# Mutating a minibinder against a DUF985 domain-containing protein

The target is a DUF985 domain-containing protein.

Target sequence: MQTADEFIQLLELEQHIEGGYYRSSYSSQSNFDQTRSLWSSIYFLLRTGEVSHFHRLTADEMWYFHAGESLTIYMISEQGELTTAQLGLNIAAGERPQFLVPKGCIFGSAMNQPGFSLVGCMVSPGFTFNDFELFNQETLMAMYPQHEDIIRRLSRNEG

Starting binder: HHGHRSGREEREYRRARRRVLRLLRRIMEVARRGPSEGNHREIMALMKELRRTLLGNPNLNEDKEVQQMRAEAAEVMNRYNQQRLEALLHPQ

Folding the sequences together gives this model.
């Protein structure tokens, strides 16, 4: 069985500002508009103790489980509701091998067990620099204080 | 969800709602002026009070106007935070 370090090395993954490791894999040759492709995709990997910090996109994002242990996707909707999805292969336990994170959600993820999770993520329309919003803890605490516990886990305190 | 509140409960709801909306509007107003030490201090105080008020009034989390204005304020604050980070990276 390949380890997290082997996936990082062989797929040439790099650290991501949101947390974890990533690398762009594919992007459509057709465009949605002058600045965005119709879609783009990455590999994404989390290890024990790492989190994908709360961020938001203006595009829908499909998550596809590839290898390792299951992870939880945490989502705060535009209405402020917290929901979760379990990404993994244990269907009988309610895990799903793929999941759609709707555009406009503030979302992040964390491992359910020690180990790693390797996933694919595809966004449509395709990713651009201006599409990515990383949220700090103080803003999230003020706007969604009812979700304090997960906000502390999945956001950075910048003061 | 507009049924079944007593007159007292309805007045308390309306007061809390007005307070939250006022705090959100003020946060956005100050944030749109851009980062400064004074603006940052005021925003932090307003955000602290917003947090307290929302925690004390959990039924407001289902109020559509509060939901909409809160989402707008989060967006305005994200732009403010981005501007503030840029200013810190280029100190004068």

All structures and binding outcomes here come from predictions of the interface, and none is backed by experiment.

## Round 1: R70M

Binder R70, in helix 4, hydrogen-bonds to the backbone of target M143. Is R70M a neutral change as far as binding goes?

No, it is predicted to be highly detrimental, and the binder can no longer be placed reliably. Methionine's side chain cannot donate a hydrogen bond, so an anchor is probably lost.

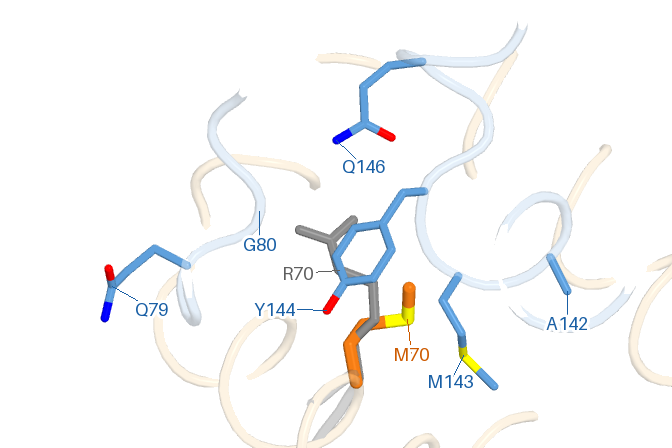
R70M laid onto the earlier pose near target Q79, M143 and Y144, with the old side chain gray, the new one orange and target residues blue. Throughout, dashed lines are the polar contacts of just the one model drawn; only those that persist from model to model count as bonds in the text.

## Round 2: Q67A

Binder Q67, in helix 4, rests against target Q79. Does Q67A damage binding?

It does; predicted binding suffers, so glutamine stays. Alanine still touches Q79, and the contacts alone do not explain the decline. A polar side chain may suit this neighbor better.

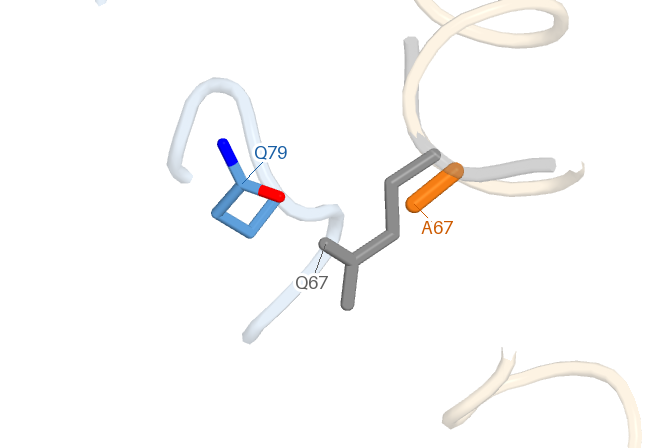
Q67A beside target Q79.

## Round 3: L50F

In helix 2, binder L50 sits against target A142 and M143. Would L50F be worth keeping?

No, modelled binding declines sharply, and no convincing complex forms. Both residues are hydrophobic, but the rigid ring is probably too bulky for the space leucine fills.

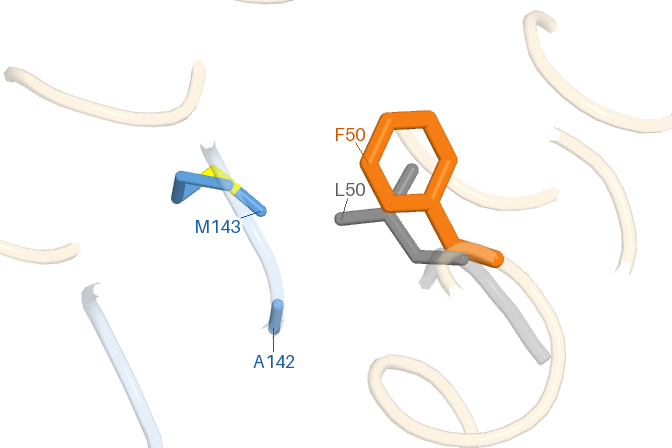
L50F beside target A142 and M143.

## Round 4: R84A

Binder R84, in helix 4, has no consistent partner on the target at this stage. Does R84A raise binding?

It doesn't; it greatly lowers predicted binding and leaves the binder's placement uncertain. No lost contact explains this, though arginine might contribute through longer-range attraction or the binder's own fold.

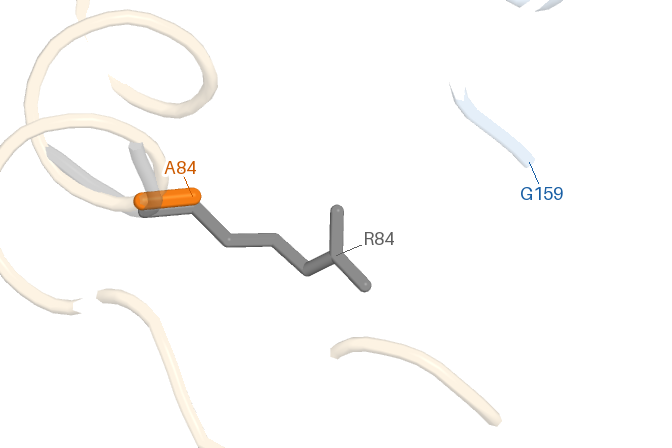
R84A laid onto the earlier pose near target G159.

## Round 5: M47I

Binder M47, in helix 2, lies against target E138 and A142. Does M47I improve binding, or is it a liability?

It is a predicted liability and is dropped. Isoleucine keeps only A142, while binder L50 loses that same partner and binder A74 gains target M143. Isoleucine branches next to the backbone, which may disturb how the helix sits.

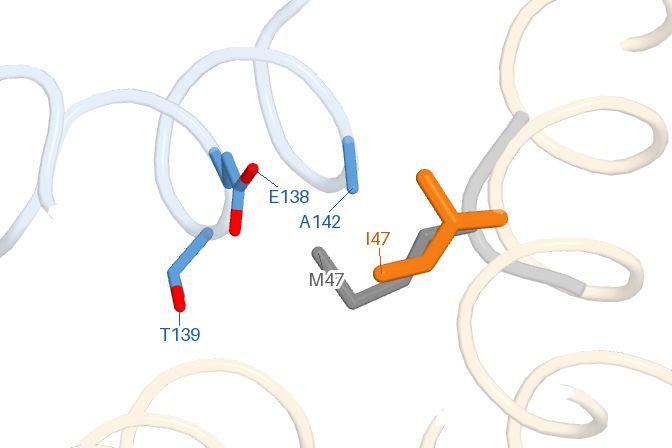
M47I near target E138, T139 and A142.

## Round 6: N61M

Binder N61, in helix 3, touches target Q146. Does N61M make this a weaker binder?

Yes, it is predicted to be much weaker, with no dependable bound arrangement. A short amide probably suits the polar Q146 better than a longer, hydrophobic chain. The starting binder remains the best design so far.

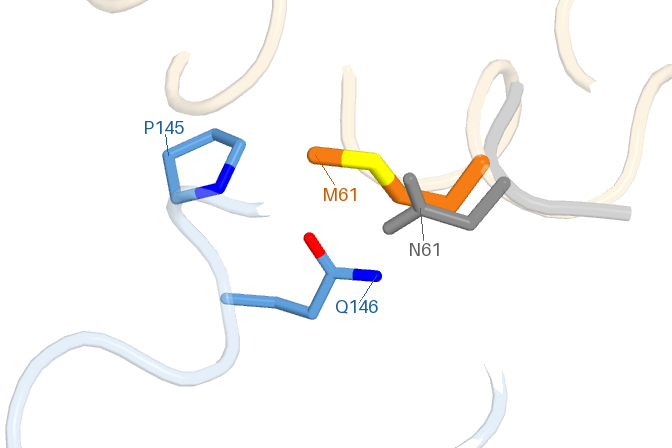
N61M near target P145 and Q146.

## Round 7: M69L

Binder M69, in helix 4, makes no lasting contact with the target. Is M69L neutral for binding?

No, it is predicted to be beneficial, and it joins the best design so far. Leucine makes no lasting contact either, so the benefit may be indirect, perhaps a steadier helix next to binder R70.

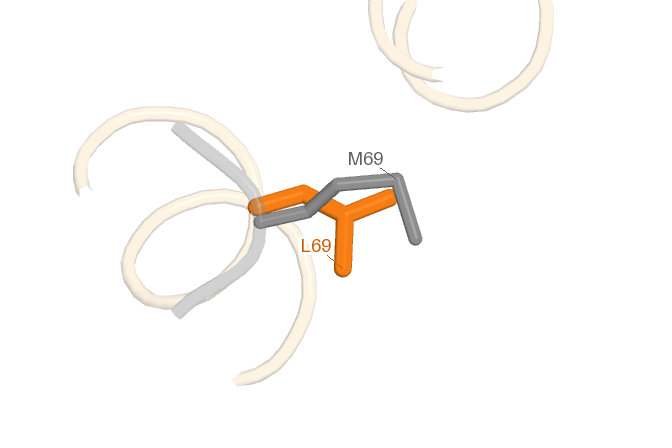
M69L, with no target residue close enough to be drawn.

## Round 8: R51Q

Binder R51, in helix 2, lies along target M141 and P145 and forms a salt bridge with E148, although the like-charged target R152 is close. Does R51Q damage binding?

It does; computed binding suffers badly, no reliable pose emerges, and arginine stays. Glutamine removes the possible repulsion but also the salt bridge. That loss may be only part of the cause, since a polar amide could also sit poorly against M141 and P145.

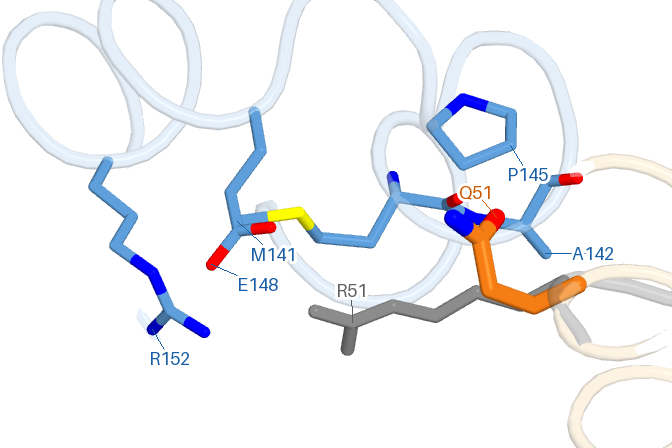
R51Q laid onto the earlier pose near target M141, P145, E148 and R152.

## Round 9: A74V

Binder A74, in helix 4, only grazes target F135, T139 and M143. Would A74V be worth keeping?

Yes, predicted binding improves, and it is carried forward with M69L. Valine presses against target F135, M143 and Y144, its extra methyl groups probably filling a hydrophobic gap. Elsewhere, binder N61 gains a hydrogen bond to target Q146 as binder R70 loses one. R70 now also bonds to the backbone of target Q79 and leans on M143.

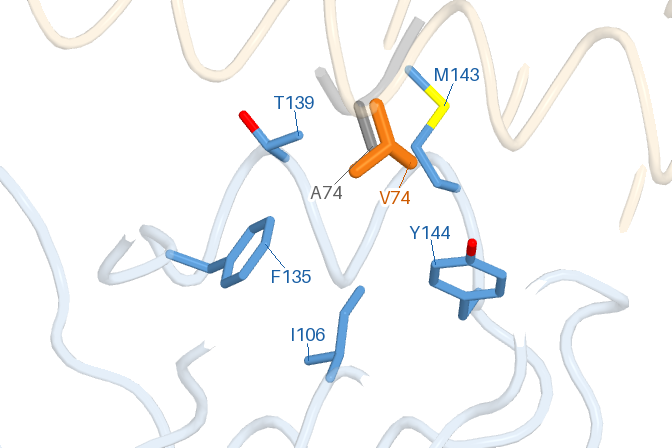
A74V among target I106, F135, T139, M143 and Y144.

## Round 10: E75D

Binder E75, in helix 4, makes only glancing contact with target R56. Does E75D improve binding, or is it a liability?

It improves modelled binding and enters the best design so far. Aspartate forms a salt bridge with R56, while binder N61 loses its packing against target Q146 but keeps the hydrogen bond. The charge is unchanged, so the shorter chain probably positions the carboxylate better.

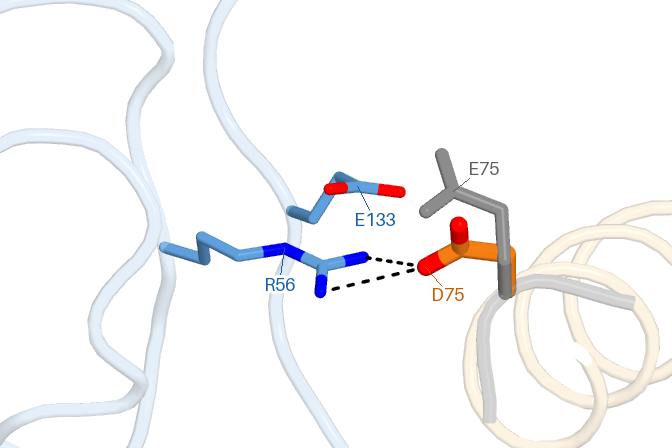
E75D near target R56 and E133.

## Round 11: Q67N

Binder Q67 still rests against target Q79. Does Q67N make the binder weaker?

Not weaker, just about equivalent in the prediction, so glutamine stays. Asparagine merely brushes target E78 and Q79. Binder R70 trades its Q79 bond and M143 packing for a bond to target Q146, which binder N61 now touches without bonding. Given alanine's result, polarity may matter more here than reach.

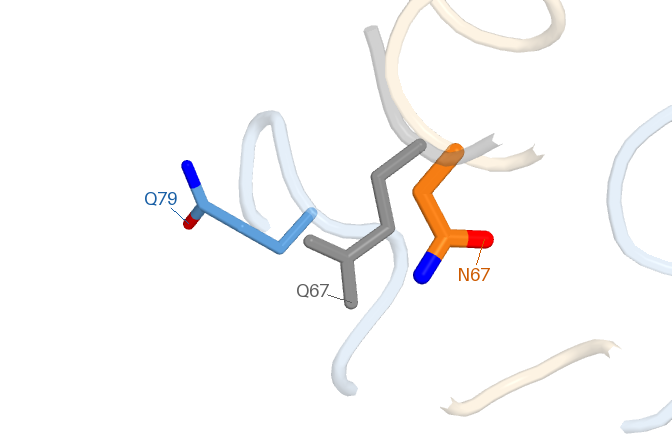
Q67N beside target Q79.

## Round 12: R70K

Binder R70 now hydrogen-bonds to the backbones of target Q79 and M143 and lies against M143 and Y144. Is R70K a neutral change?

No, it is predicted to be detrimental and is not kept. Lysine retains only the M143 bond and packing. Binder N61 and N78 lose their hydrogen bonds to target Q146 and E133, though binder M47 gains target T139. Charge alone seems insufficient, probably because arginine's broad tip can bridge two backbone sites.

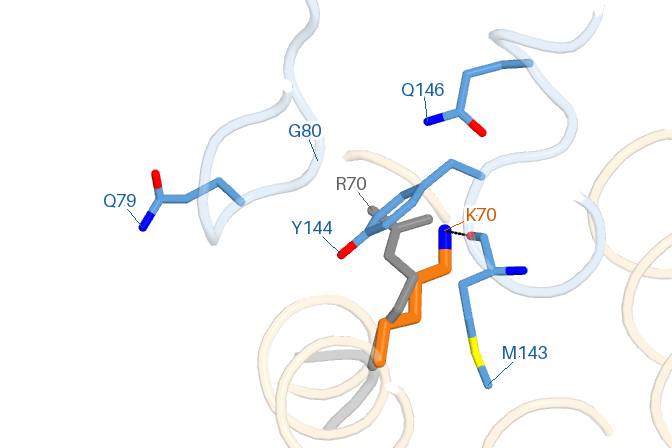
R70K near target Q79, M143, Y144 and Q146.

## Round 13: R51P

Binder R51 still pairs with target E148 and touches M141 and P145. Does R51P damage binding?

It does; predicted binding suffers, and arginine stays. Proline touches target A142 and P145 but gives up M141 and the salt bridge, and it may strain helix 2. Its nonpolar ring may explain why it holds a pose where glutamine does not.

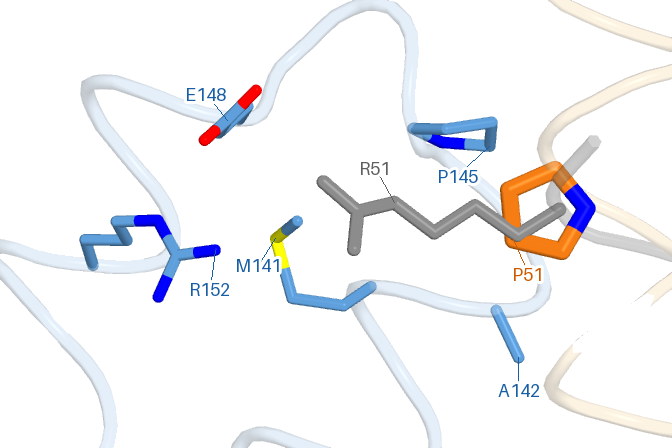
R51P near target M141, A142, P145, E148 and R152.

## Round 14: M77S

Binder M77, in helix 4, leans on target T139. Does M77S raise binding?

It doesn't; computed binding is essentially flat, and the mutation is left out. Serine only skims target T139 and M143, while binder M47 shifts from target E138 to T139. That shift may compensate, or the original contact may contribute little.

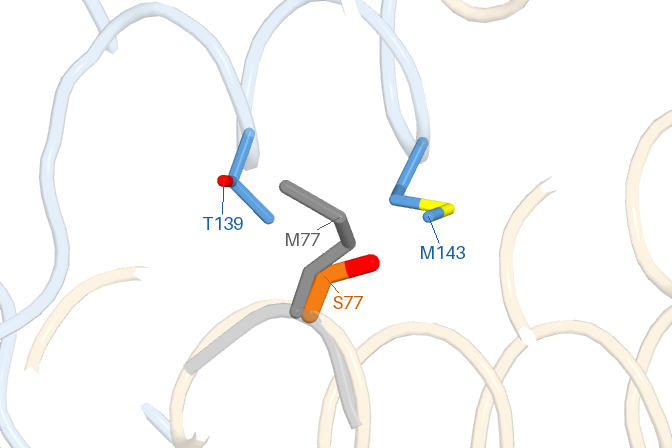
M77S near target T139 and M143.

## Round 15: M47L

In the best design so far, binder M47 touches target E138 and A142. Would M47L be worth keeping?

Not especially; predicted binding barely changes, so methionine stays. Leucine keeps only A142, while binder R51 and N61 gain packing against target A142 and Q146, respectively. Leucine and isoleucine both lose E138, which suggests that isoleucine's penalty comes from its shape.

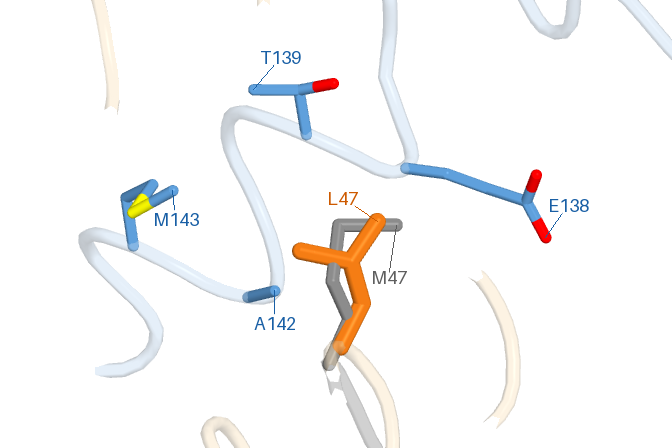
M47L near target E138, T139, A142 and M143.

## What this target wants

The best design overall carries M69L/A74V/E75D. It is predicted to bind far better than the start, with a confidently modelled interface.

Its sequence: HHGHRSGREEREYRRARRRVLRLLRRIMEVARRGPSEGNHREIMALMKELRRTLLGNPNLNEDKEVQQLRAEAVDVMNRYNQQRLEALLHPQ

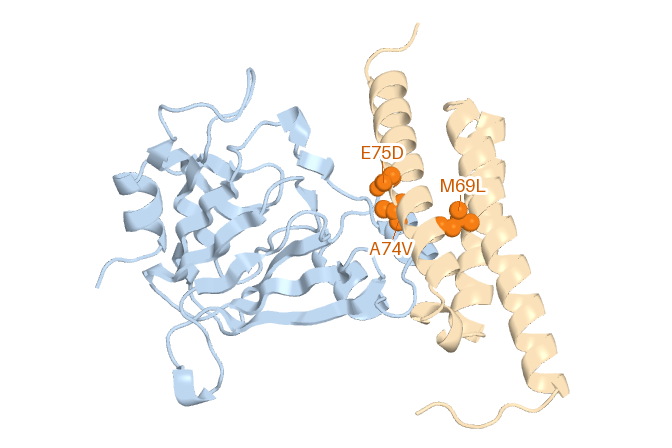
The final complex, with the target pale blue, the binder pale orange and the M69L/A74V/E75D side chains as orange spheres.

The predictions favor closely fitted hydrophobic side chains around target M143, supplied by binder L24, L50, A73 and V74, with valine also reaching target F135 and Y144. Binder L54 and L55 cover target P145. Methionine or leucine serves at binder position 47, and leucine is preferred at 69 despite having no steady target contact.

Around this core, they favor arginine at binder position 70 for backbone hydrogen bonds, arginine at 51 for target E148, aspartate at 75 for target R56, and asparagine at 61 for target Q146. Binder R84 is also worth retaining, and in the final model it forms a salt bridge with target E158. Binder position 67 accepts either amide, and 77 tolerates serine.

The predictions disfavor, on the binder, phenylalanine at 50, isoleucine at 47, methionine at 61, alanine at 67, and every replacement tried for the arginines at 51, 70 and 84.